Client: What is the target, and where does the binder sit on it?

Consultant: It is a DUF2505 domain-containing protein from Mycobacteriaceae, possibly just one domain of it. The site is largely hydrophobic, combining a helical face with neighbouring strands and loops.

Client: Here is the target sequence: MARSFDMVAEYLGSVAQVHQAFCSKDYWLDRLAEGRADVSTLDSFAEDGQGGTDITTTQTMRAAGLPGVVTQFHLGDLSLVREEHWGPLTDGRAVGTVRSRVPGAPATITGSGVLTPTAGGARLEFSALVEVRIPLVGGKLEAMLGQQLRYLIELEQKFTTDWIAARW

And here is the starting nanobody: QVQLQESGGGLVQPGGSLRLSCAASGFTYSPDAEYWVRQAPEKGLEWVSVIFLGDGETYYKDSVKGRFTVSRDNAKNTLYLQMNSLKPEDAAQYYCAAIVLYQLIMPDYRGQGTQVTVSS

Predicted complex (target, then binder):
């Protein structure tokens, strides 16, 4: 019972500049530093041999104040694991995919996007599938996570544009 | 530090009523949802009711609909569960919990629980 969301990000940089950023280790390190997680790590960053890049990150939020024992989960901290792939720049376009999960939690986000040129720069058209496997309320939590995803895409858009501008 | 403290449990006869309370403190971000779960001996955790703080919508497990009412006093930062027409099947350790949706992370906080016993 997954819910689909479509989002658009507009960048002032060209497709080549945006793609280069997404395929740059420094970009991901700087992006993680802007996050609000208690711990952020770049778990892996590897070129795929085809002109693309595989990126894995983990962002951890400390779960303070959970004194009880709960059979479902005994984790002190919750981590978001994000796996992202950006393909090669081909005919002025690039394709990206993402999978996000919280280990041990009944929620997943998967997505794909196409980066294309515009008169003012570049545009990412992103489609996400959000699934929360909780009886009664999974659908509403999917909608709420989708709203957060839209907000985070807006923050990413601004961060990426600024990151590119600082390097021109 | 996030703290959730349940209270109001006790012994009641079938058909009786109890009101559970859950005082919350220490949240940096307001919860998006607060809920009650229960666990009876030799059973797993069972969702009972949920309240969403943004719009006030409530949800109930079918077996408690019409008998239980979840509510919140925002000024006191306290979640309530009014349990009427209690049945032996409702006897359990009741926990309150909160869901915070933050940067796609969904931390789940739970208290220590309060015991509800229903006996003739």
């Amino acid at each position: 019972m997954a819910r689909s969301f479509d989002m658009v990000a507009e960048y002032l940089g060209s497709v080549a500049q945006v793609h280069q950023a997404f395929c740059s280790k420094d970009y991901w390190l700087d992006r993680l530093a802007e996050g609000r997680a208690d711990v952020s790590t770049l778990d892996s960053f590897a070129e795929d041999g085809q002109g693309g890049t595989d990126i894995t990150t983990t962002q951890t939020m400390r779960a303070a104040g959970l004194p009880g024992v709960v059979t479902q989960f005994h984790l002190g901290d919750l981590s978001l694991v994000r796996e992202e792939h950006w393909g090669p720049l081909t005919d002025g376009r690039a394709v990206g995919t993402v999978r996000s999960r919280v280990p041990g939690a009944p929620a997943t986000i998967t997505g794909s996007g196409v980066l294309t040129p515009t008169a003012g720069g570049a545009r990412l058209e992103f489609s996400a599938l959000v699934e929360v496997r909780i009886p009664l309320v999974g659908g509403k939590l999917e909608a709420m996570l989708g709203q957060q995803l839209r907000y985070l895409i807006e923050l990413e858009q601004k961060f990426t544009t600024d990151w590119i501008a600082a390097r021109w | 530090q996030v703290q959730l403290q349940e209270s109001g449990g006790g012994l009641v006869q079938p058909g009786g009523s109890l009101r559970l309370s859950c005082a919350a403190s220490g949240f940096t971000y307001s919860p998006d949802a607060e809920y009650w779960v229960r666990q009876a001996p030799e059973k797993g955790l069972e969702w009972v009711s949920v309240i969403f703080l943004g719009d006030g919508e409530t949800y109930y497990k079918d077996s408690v609909k019409g008998r239980f009412t979840v509510s919140r006093d925002n000024a006191k930062n306290t979640l309530y569960l009014q349990m009427n027409s209690l049945k032996p099947e409702d006897a359990a350790q009741y926990y309150c919990a909160a869901i915070v949706l933050y940067q796609l992370i969904m931390p789940d906080y739970r208290g220590q629980g309060t015991q509800v016993t229903v006996s003739s």

How should I read the comparisons?

Consultant: Every structure and outcome here comes from computation, not from measurement. Each candidate is built on and compared with the current lead, the best design so far. Numbering is sequential along each chain rather than antibody-style, and residues belong to the nanobody unless I assign them to the target.

Client: What happens with Tyr102 to Phe and Tyr109 to Ala, both in CDR3?

Consultant: The pair is predicted to be harmless but no help, so it is not kept. Without its hydroxyl, residue 102 loses a hydrogen bond to the target's Arg36 backbone and moves from target Arg36 and Met61 to Gln148. Ala109 gives up target Leu66 and only grazes Phe73. The pose shifts, and new packing elsewhere may offset the losses.

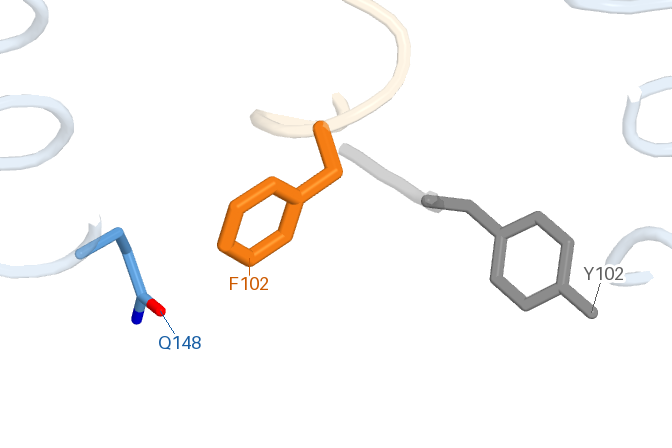
Tyr102 to Phe near target Gln148, with the old binder laid onto the new pose, the old side chain gray, the new orange and the target blue. The close-ups each come from a single predicted structure, whose polar contacts are dashed; the discussion ignores those that don't recur across predictions.

Client: And Leu101 to Ile with Tyr109 to Phe, also in CDR3?

Consultant: This candidate is predicted to boost binding and becomes the current lead. Ile101 keeps target Met144 but loses Leu145 and a backbone hydrogen bond to Gln148. As the pose shifts, Phe109 trades target Leu66 for Phe73, and the binder's Met106 gains target Val132 and Leu141. That hydrophobic packing may explain the gain, though neither mutation can be credited alone.

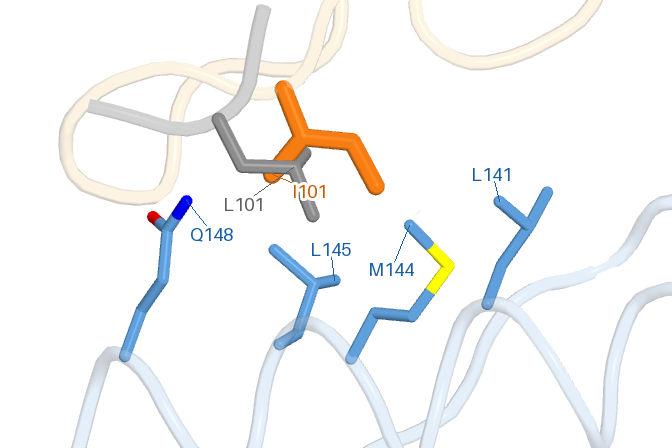
Leu101 to Ile beside target Leu141, Met144, Leu145 and Gln148.

Client: What about Asp108 to Phe in CDR3?

Consultant: Predicted binding is about the same, so Asp stays. It has no steady target contact, whereas Phe reaches the target's Ile134. The contacts do not explain why this brings no benefit.

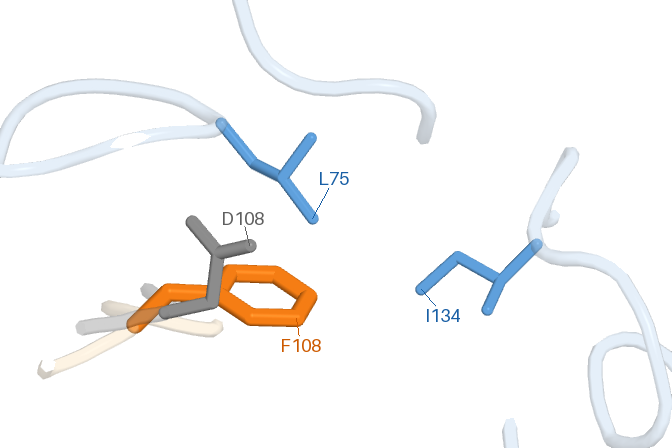
Asp108 to Phe with target Leu75 and Ile134.

Client: How does Asp55 to Ile in CDR2 fare with Ile101 to Phe?

Consultant: The predicted effect is strongly negative. In the current lead, Asp55 forms a salt bridge with target Lys140, and Ile101 rests against target Met144. The candidate cannot be placed reliably, so lost charge pairing and crowding by the ring are only possible explanations.

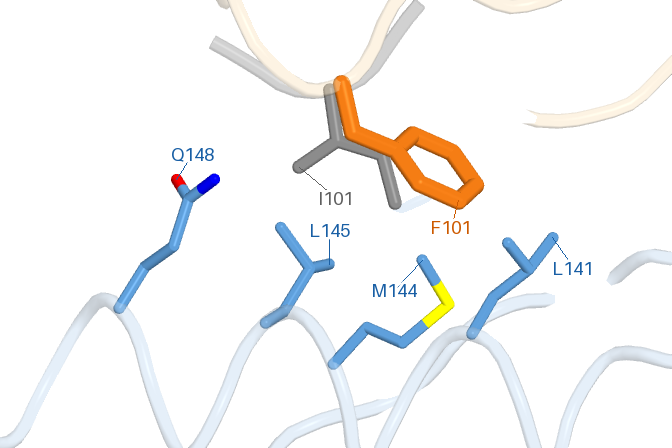
Ile101 to Phe, laid onto the earlier design's pose, near target Met144 and Leu145.

Client: Suppose Val50 goes to Thr in CDR2, and Ile101 to Leu?

Consultant: That is expected to reduce affinity. Val50 touches target Val137 and Ile101 touches target Met144, but their replacements have no dependable pose. A hydroxyl may suit the nonpolar patch at target Val137 poorly, although this pair does not isolate it.

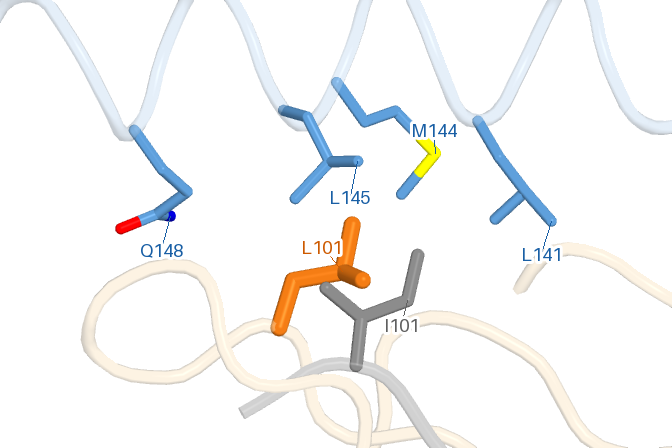
Ile101 to Leu beside target Met144, Leu145 and Gln148.

Client: What of Tyr59 to Glu in CDR2, with Ile101 to Met?

Consultant: Together they are predicted to diminish binding sharply. Tyr59 lies against target Val137 and Lys140. Glu might pair with the lysine but lacks the ring's broad surface, while Met101 puts a more flexible chain by target Met144. With the placement uncertain, either could be responsible.

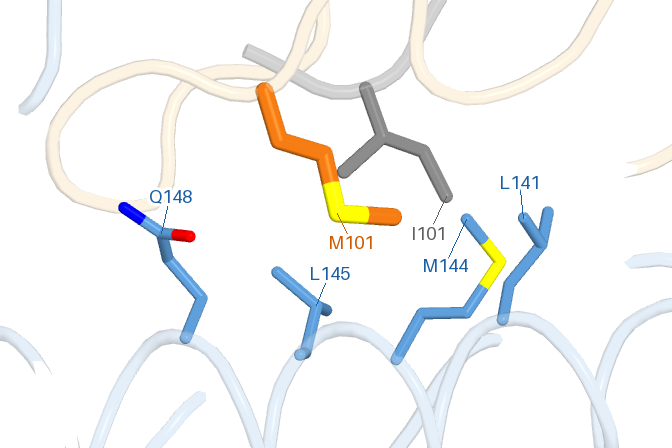
Ile101 to Met near target Leu141, Met144 and Leu145.

Client: And Ile101 to Leu with Pro107 to Met in CDR3?

Consultant: This pair is expected to enhance affinity, and both mutations enter the current lead. Leu101 keeps target Met144 and regains Leu145 and the backbone hydrogen bond to Gln148. Met107 contacts target Leu78, as Pro does. The pose shifts, perhaps because removing proline frees the loop, but the two contributions cannot be separated.

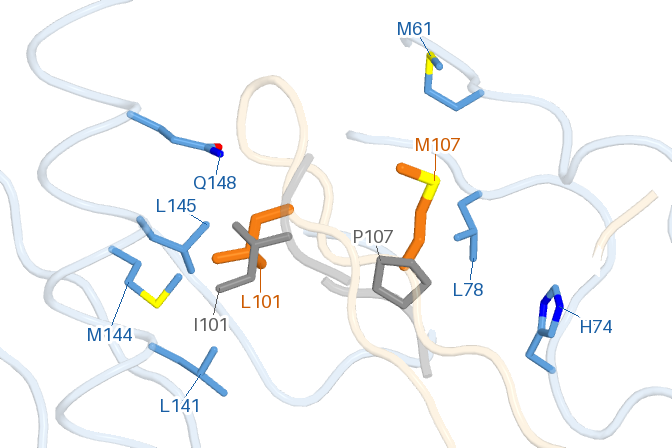
Ile101 to Leu and Pro107 to Met with target Leu78, Met144, Leu145 and Gln148.

Client: What does Leu101 to Asn do alone?

Consultant: It is predicted to be very harmful. Asn retains target Leu145 but loses Met144 and the hydrogen bond to Gln148. Since Asn is close to Leu in size, its polar amide is the likely mismatch with this hydrophobic helical face.

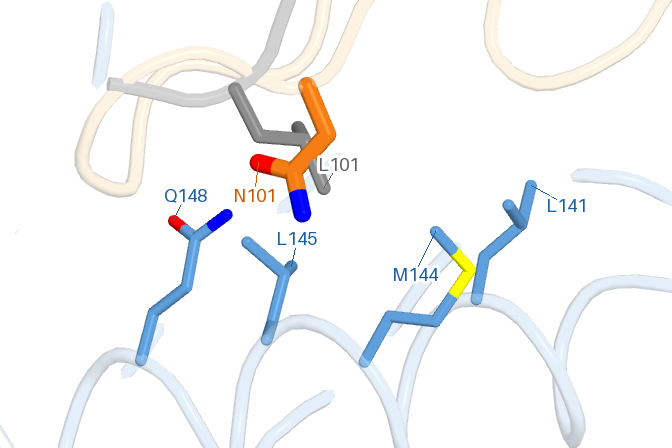
Leu101 to Asn beside target Met144, Leu145 and Gln148.

Client: And Leu101 to Asn combined with Phe109 to Lys?

Consultant: Expected affinity again falls far below the current lead's. Phe109, now against target Leu66, gives way to a charged chain, and no trustworthy pose emerges. Asn101 alone produces a large drop, so the lysine's share is unknown.

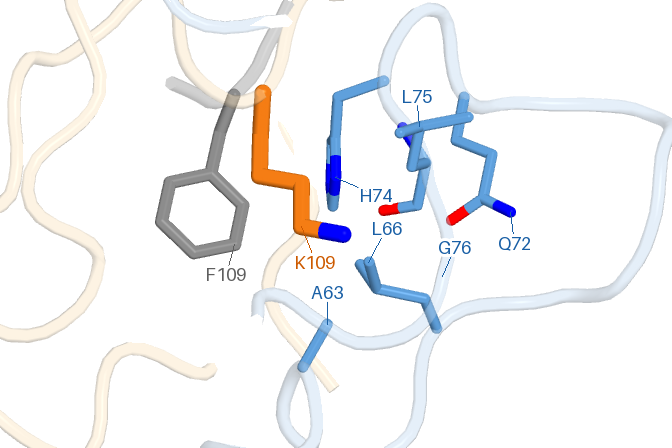
Phe109 to Lys, laid onto the earlier design's pose, near target Leu66, Gln72 and His74.

Client: How about Phe52 to Gln in CDR2, with Asp108 to Gln?

Consultant: These are predicted to diminish binding greatly. Phe52 spans target Val137, Lys140, Leu141 and Met144, whereas Asp108 merely brushes target His74. The new contacts are uncertain, but losing the ring's extensive packing seems the likelier cause.

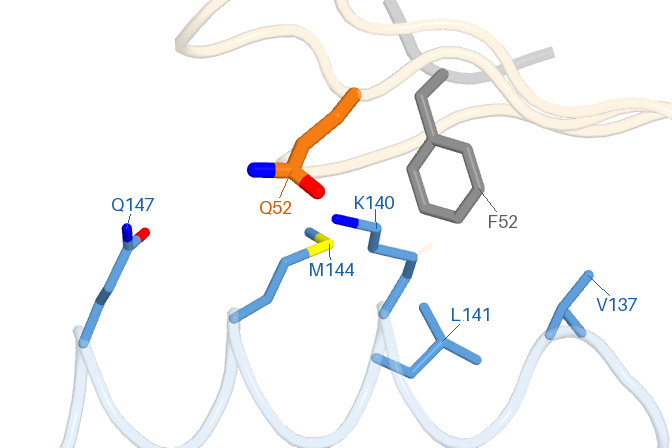
Phe52 to Gln among target Val137, Lys140, Leu141 and Met144.

Client: What does Asp108 to Phe do in the current lead?

Consultant: Here it is predicted to boost binding greatly, and it is carried forward. A glancing contact with target His74 gives way to packing against target Pro106 and Ile134, nonpolar partners that suit a ring. Framework Trp47 also exchanges target Val137 for Pro135 and Leu136, while the binder's Leu101 loses target Leu145. The same mutation is neutral alongside Ile101 and Pro107, so its value probably depends on how the surrounding loop presents it.

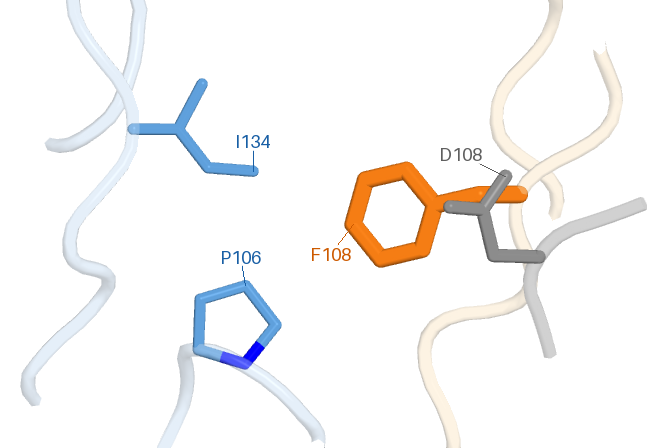
Asp108 to Phe with target Pro106 and Ile134.

Client: What follows from Leu101 to Tyr and Tyr102 to Phe?

Consultant: The predicted effect is negative, and large. Tyr101 extends beyond target Met144 to Leu141, Leu145 and Gln148, hydrogen bonding to the Leu141 backbone. Phe102 keeps target Met61 and adds Arg36. However, the backbone hydrogen bonds from binder residues 101 and 104 to target Gln148 disappear. Extra contacts may not compensate for disturbing those anchors.

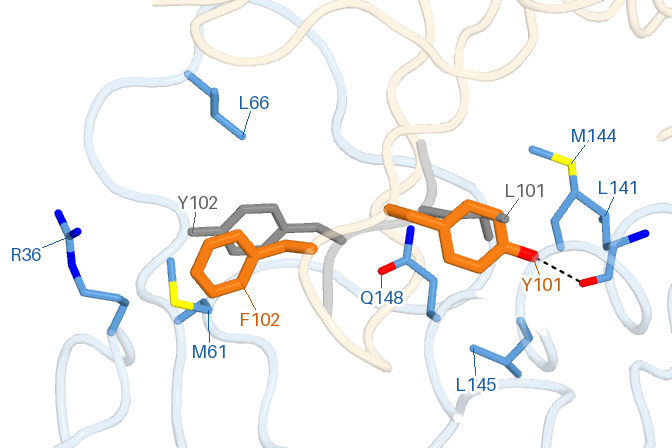
Leu101 to Tyr and Tyr102 to Phe with target Arg36, Met61, Leu141 and Gln148.

Client: And Tyr102 to Met by itself?

Consultant: It is predicted to be harmless, without displacing the current lead. Met sits against target Met61 just as Tyr does, and Leu101 regains target Leu145. An aromatic ring seems unnecessary here.

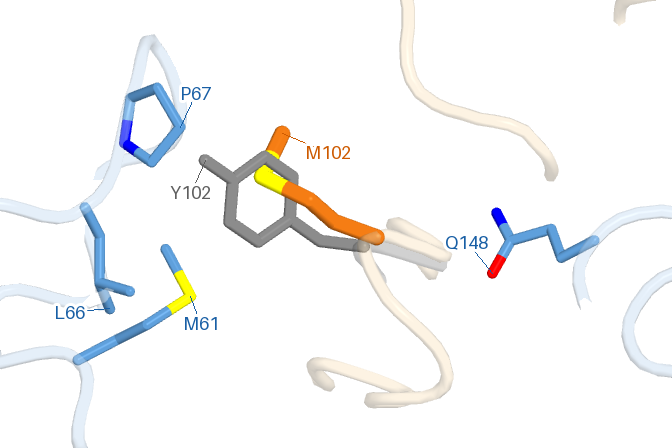
Tyr102 to Met near target Met61, Leu66 and Pro67.

Client: What about Phe52 to Tyr and Glu57 to Trp, both in CDR2?

Consultant: They are expected to reduce affinity substantially. Tyr52 holds target Lys140 and Met144 but loses Val137 and Leu141, perhaps because its hydroxyl suits them poorly. Trp57 replaces a salt bridge to target Lys140 with only a faint touch. Either loss could matter.

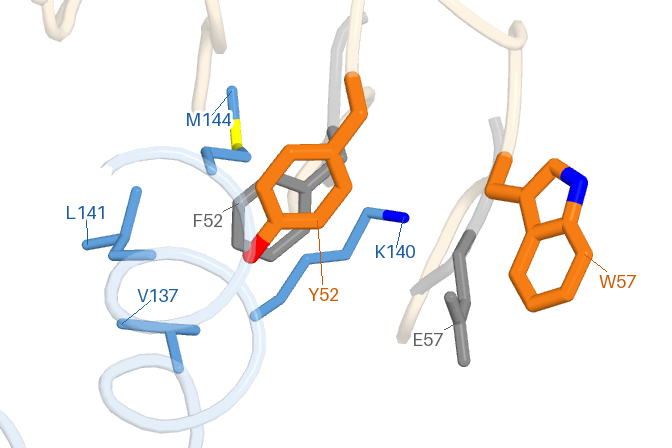
Phe52 to Tyr and Glu57 to Trp beside target Val137, Lys140, Leu141 and Met144.

Client: How does Tyr29 to Lys in CDR1 do with Tyr59 to Trp?

Consultant: That combination is predicted to be harmful. Lys29 loses the tyrosine's contact with target Pro67. Trp59 retains target Leu136 but not Val137 or Lys140, suggesting that the larger ring fits less well, though its effect is not isolated.

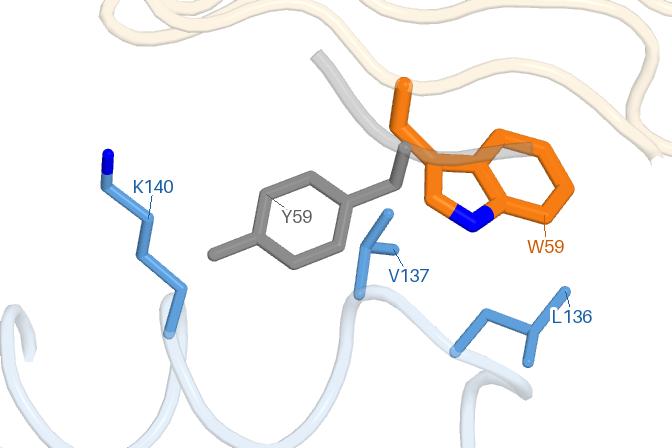
Tyr59 to Trp with target Leu136, Val137 and Lys140.

Client: And Tyr29 to Ile with Phe109 to Tyr?

Consultant: The predicted effect is neutral, so the current lead stands. Ile29 also lets go of target Pro67, which suggests that contact is dispensable. Either ring at 109 lies against target Val69, apparently with room for the hydroxyl.

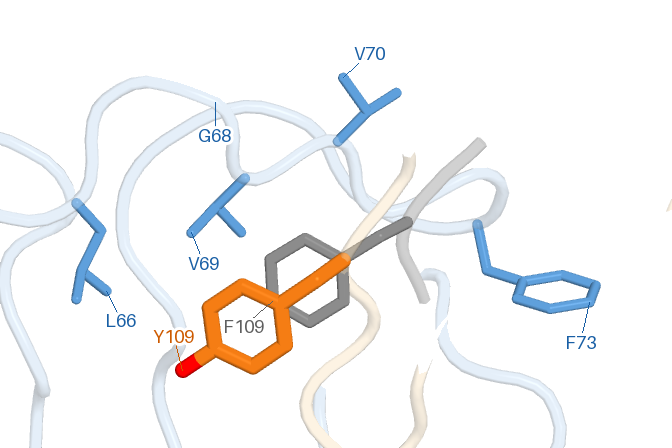
Phe109 to Tyr near target Val69, Val70 and Phe73.

Client: What happens with Glu57 to Arg and Phe109 to Thr?

Consultant: This candidate is predicted to diminish binding. Arg57 loses the salt bridge to target Lys140 and may be repelled by it. Thr109 swaps packing against target Val69 for a hydrogen bond to the target's Val70 backbone, which apparently does not cover the combined losses.

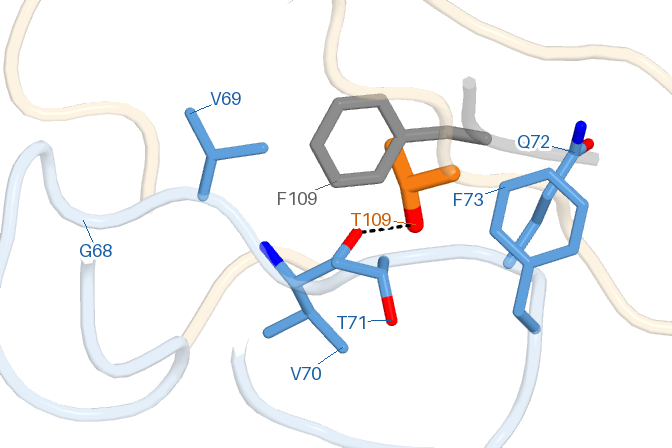
Phe109 to Thr beside target Gly68, Val69 and Val70.

Client: And Phe52 to Trp with Met106 to Leu in CDR3?

Consultant: The pair is predicted to be very harmful. Trp52 touches the same target residues as Phe, but the binder's Tyr59 loses target Val137 and Lys140, possibly crowded by the larger ring. Residue 106 meanwhile switches from target Val132 to Leu141, so the cause may be shared.

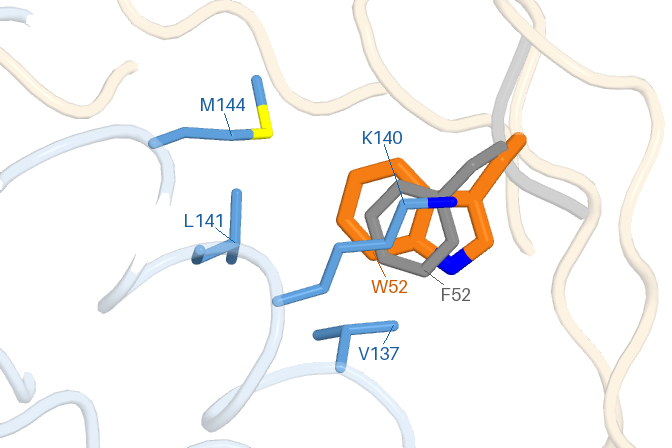
Phe52 to Trp among target Val137, Lys140, Leu141 and Met144.

Client: Which design comes out best overall?

Consultant: The one that differs from the start by Pro107 to Met, Asp108 to Phe and Tyr109 to Phe. Its predicted binding is far better than the start's, with moderate confidence in the modelled interface. Its sequence is: QVQLQESGGGLVQPGGSLRLSCAASGFTYSPDAEYWVRQAPEKGLEWVSVIFLGDGETYYKDSVKGRFTVSRDNAKNTLYLQMNSLKPEDAAQYYCAAIVLYQLIMMFFRGQGTQVTVSS

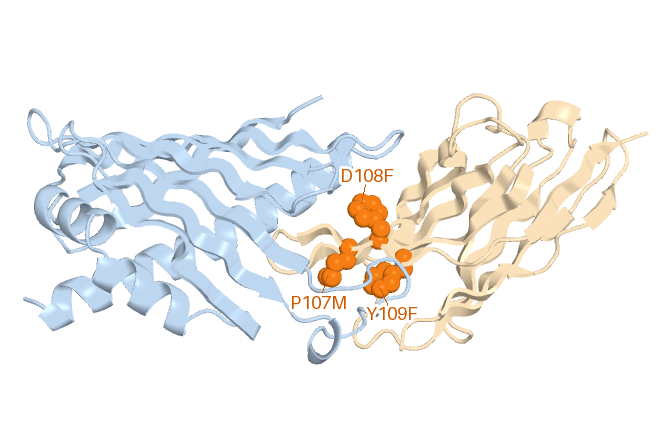
The whole final complex, with the target pale blue, the binder pale orange and side chains that differ from the start as orange spheres.

Client: So what does this target want from a binder?

Consultant: The predictions favor a hydrophobic CDR3. Leu101 and Leu104 lie along the target's helix, their backbones hydrogen bonded to its Gln148. Ile105, Met106 and Met107 cover the target's strands around Leu78, Leu80 and Val132. In that setting, Phe108 is favored against target Pro106 and Ile134. Position 109 accepts Phe or Tyr, position 102 accepts Tyr or Met, and position 29 seems not to need its ring.

In CDR2, they favor Phe52 on the target's helix, Val50 and Tyr59 against target Val137, and acidic residues at 55 and 57 facing target Lys140, with framework Trp47 covering the adjacent target loop.

The clearest thing to avoid is polar Asn at 101. Paired mutations also argue, less directly, against aromatic rings at 101, larger or more polar replacements at 52 and 59, Thr at 50, and removing either salt bridge. Added bulk and extra contacts do not by themselves improve predicted binding.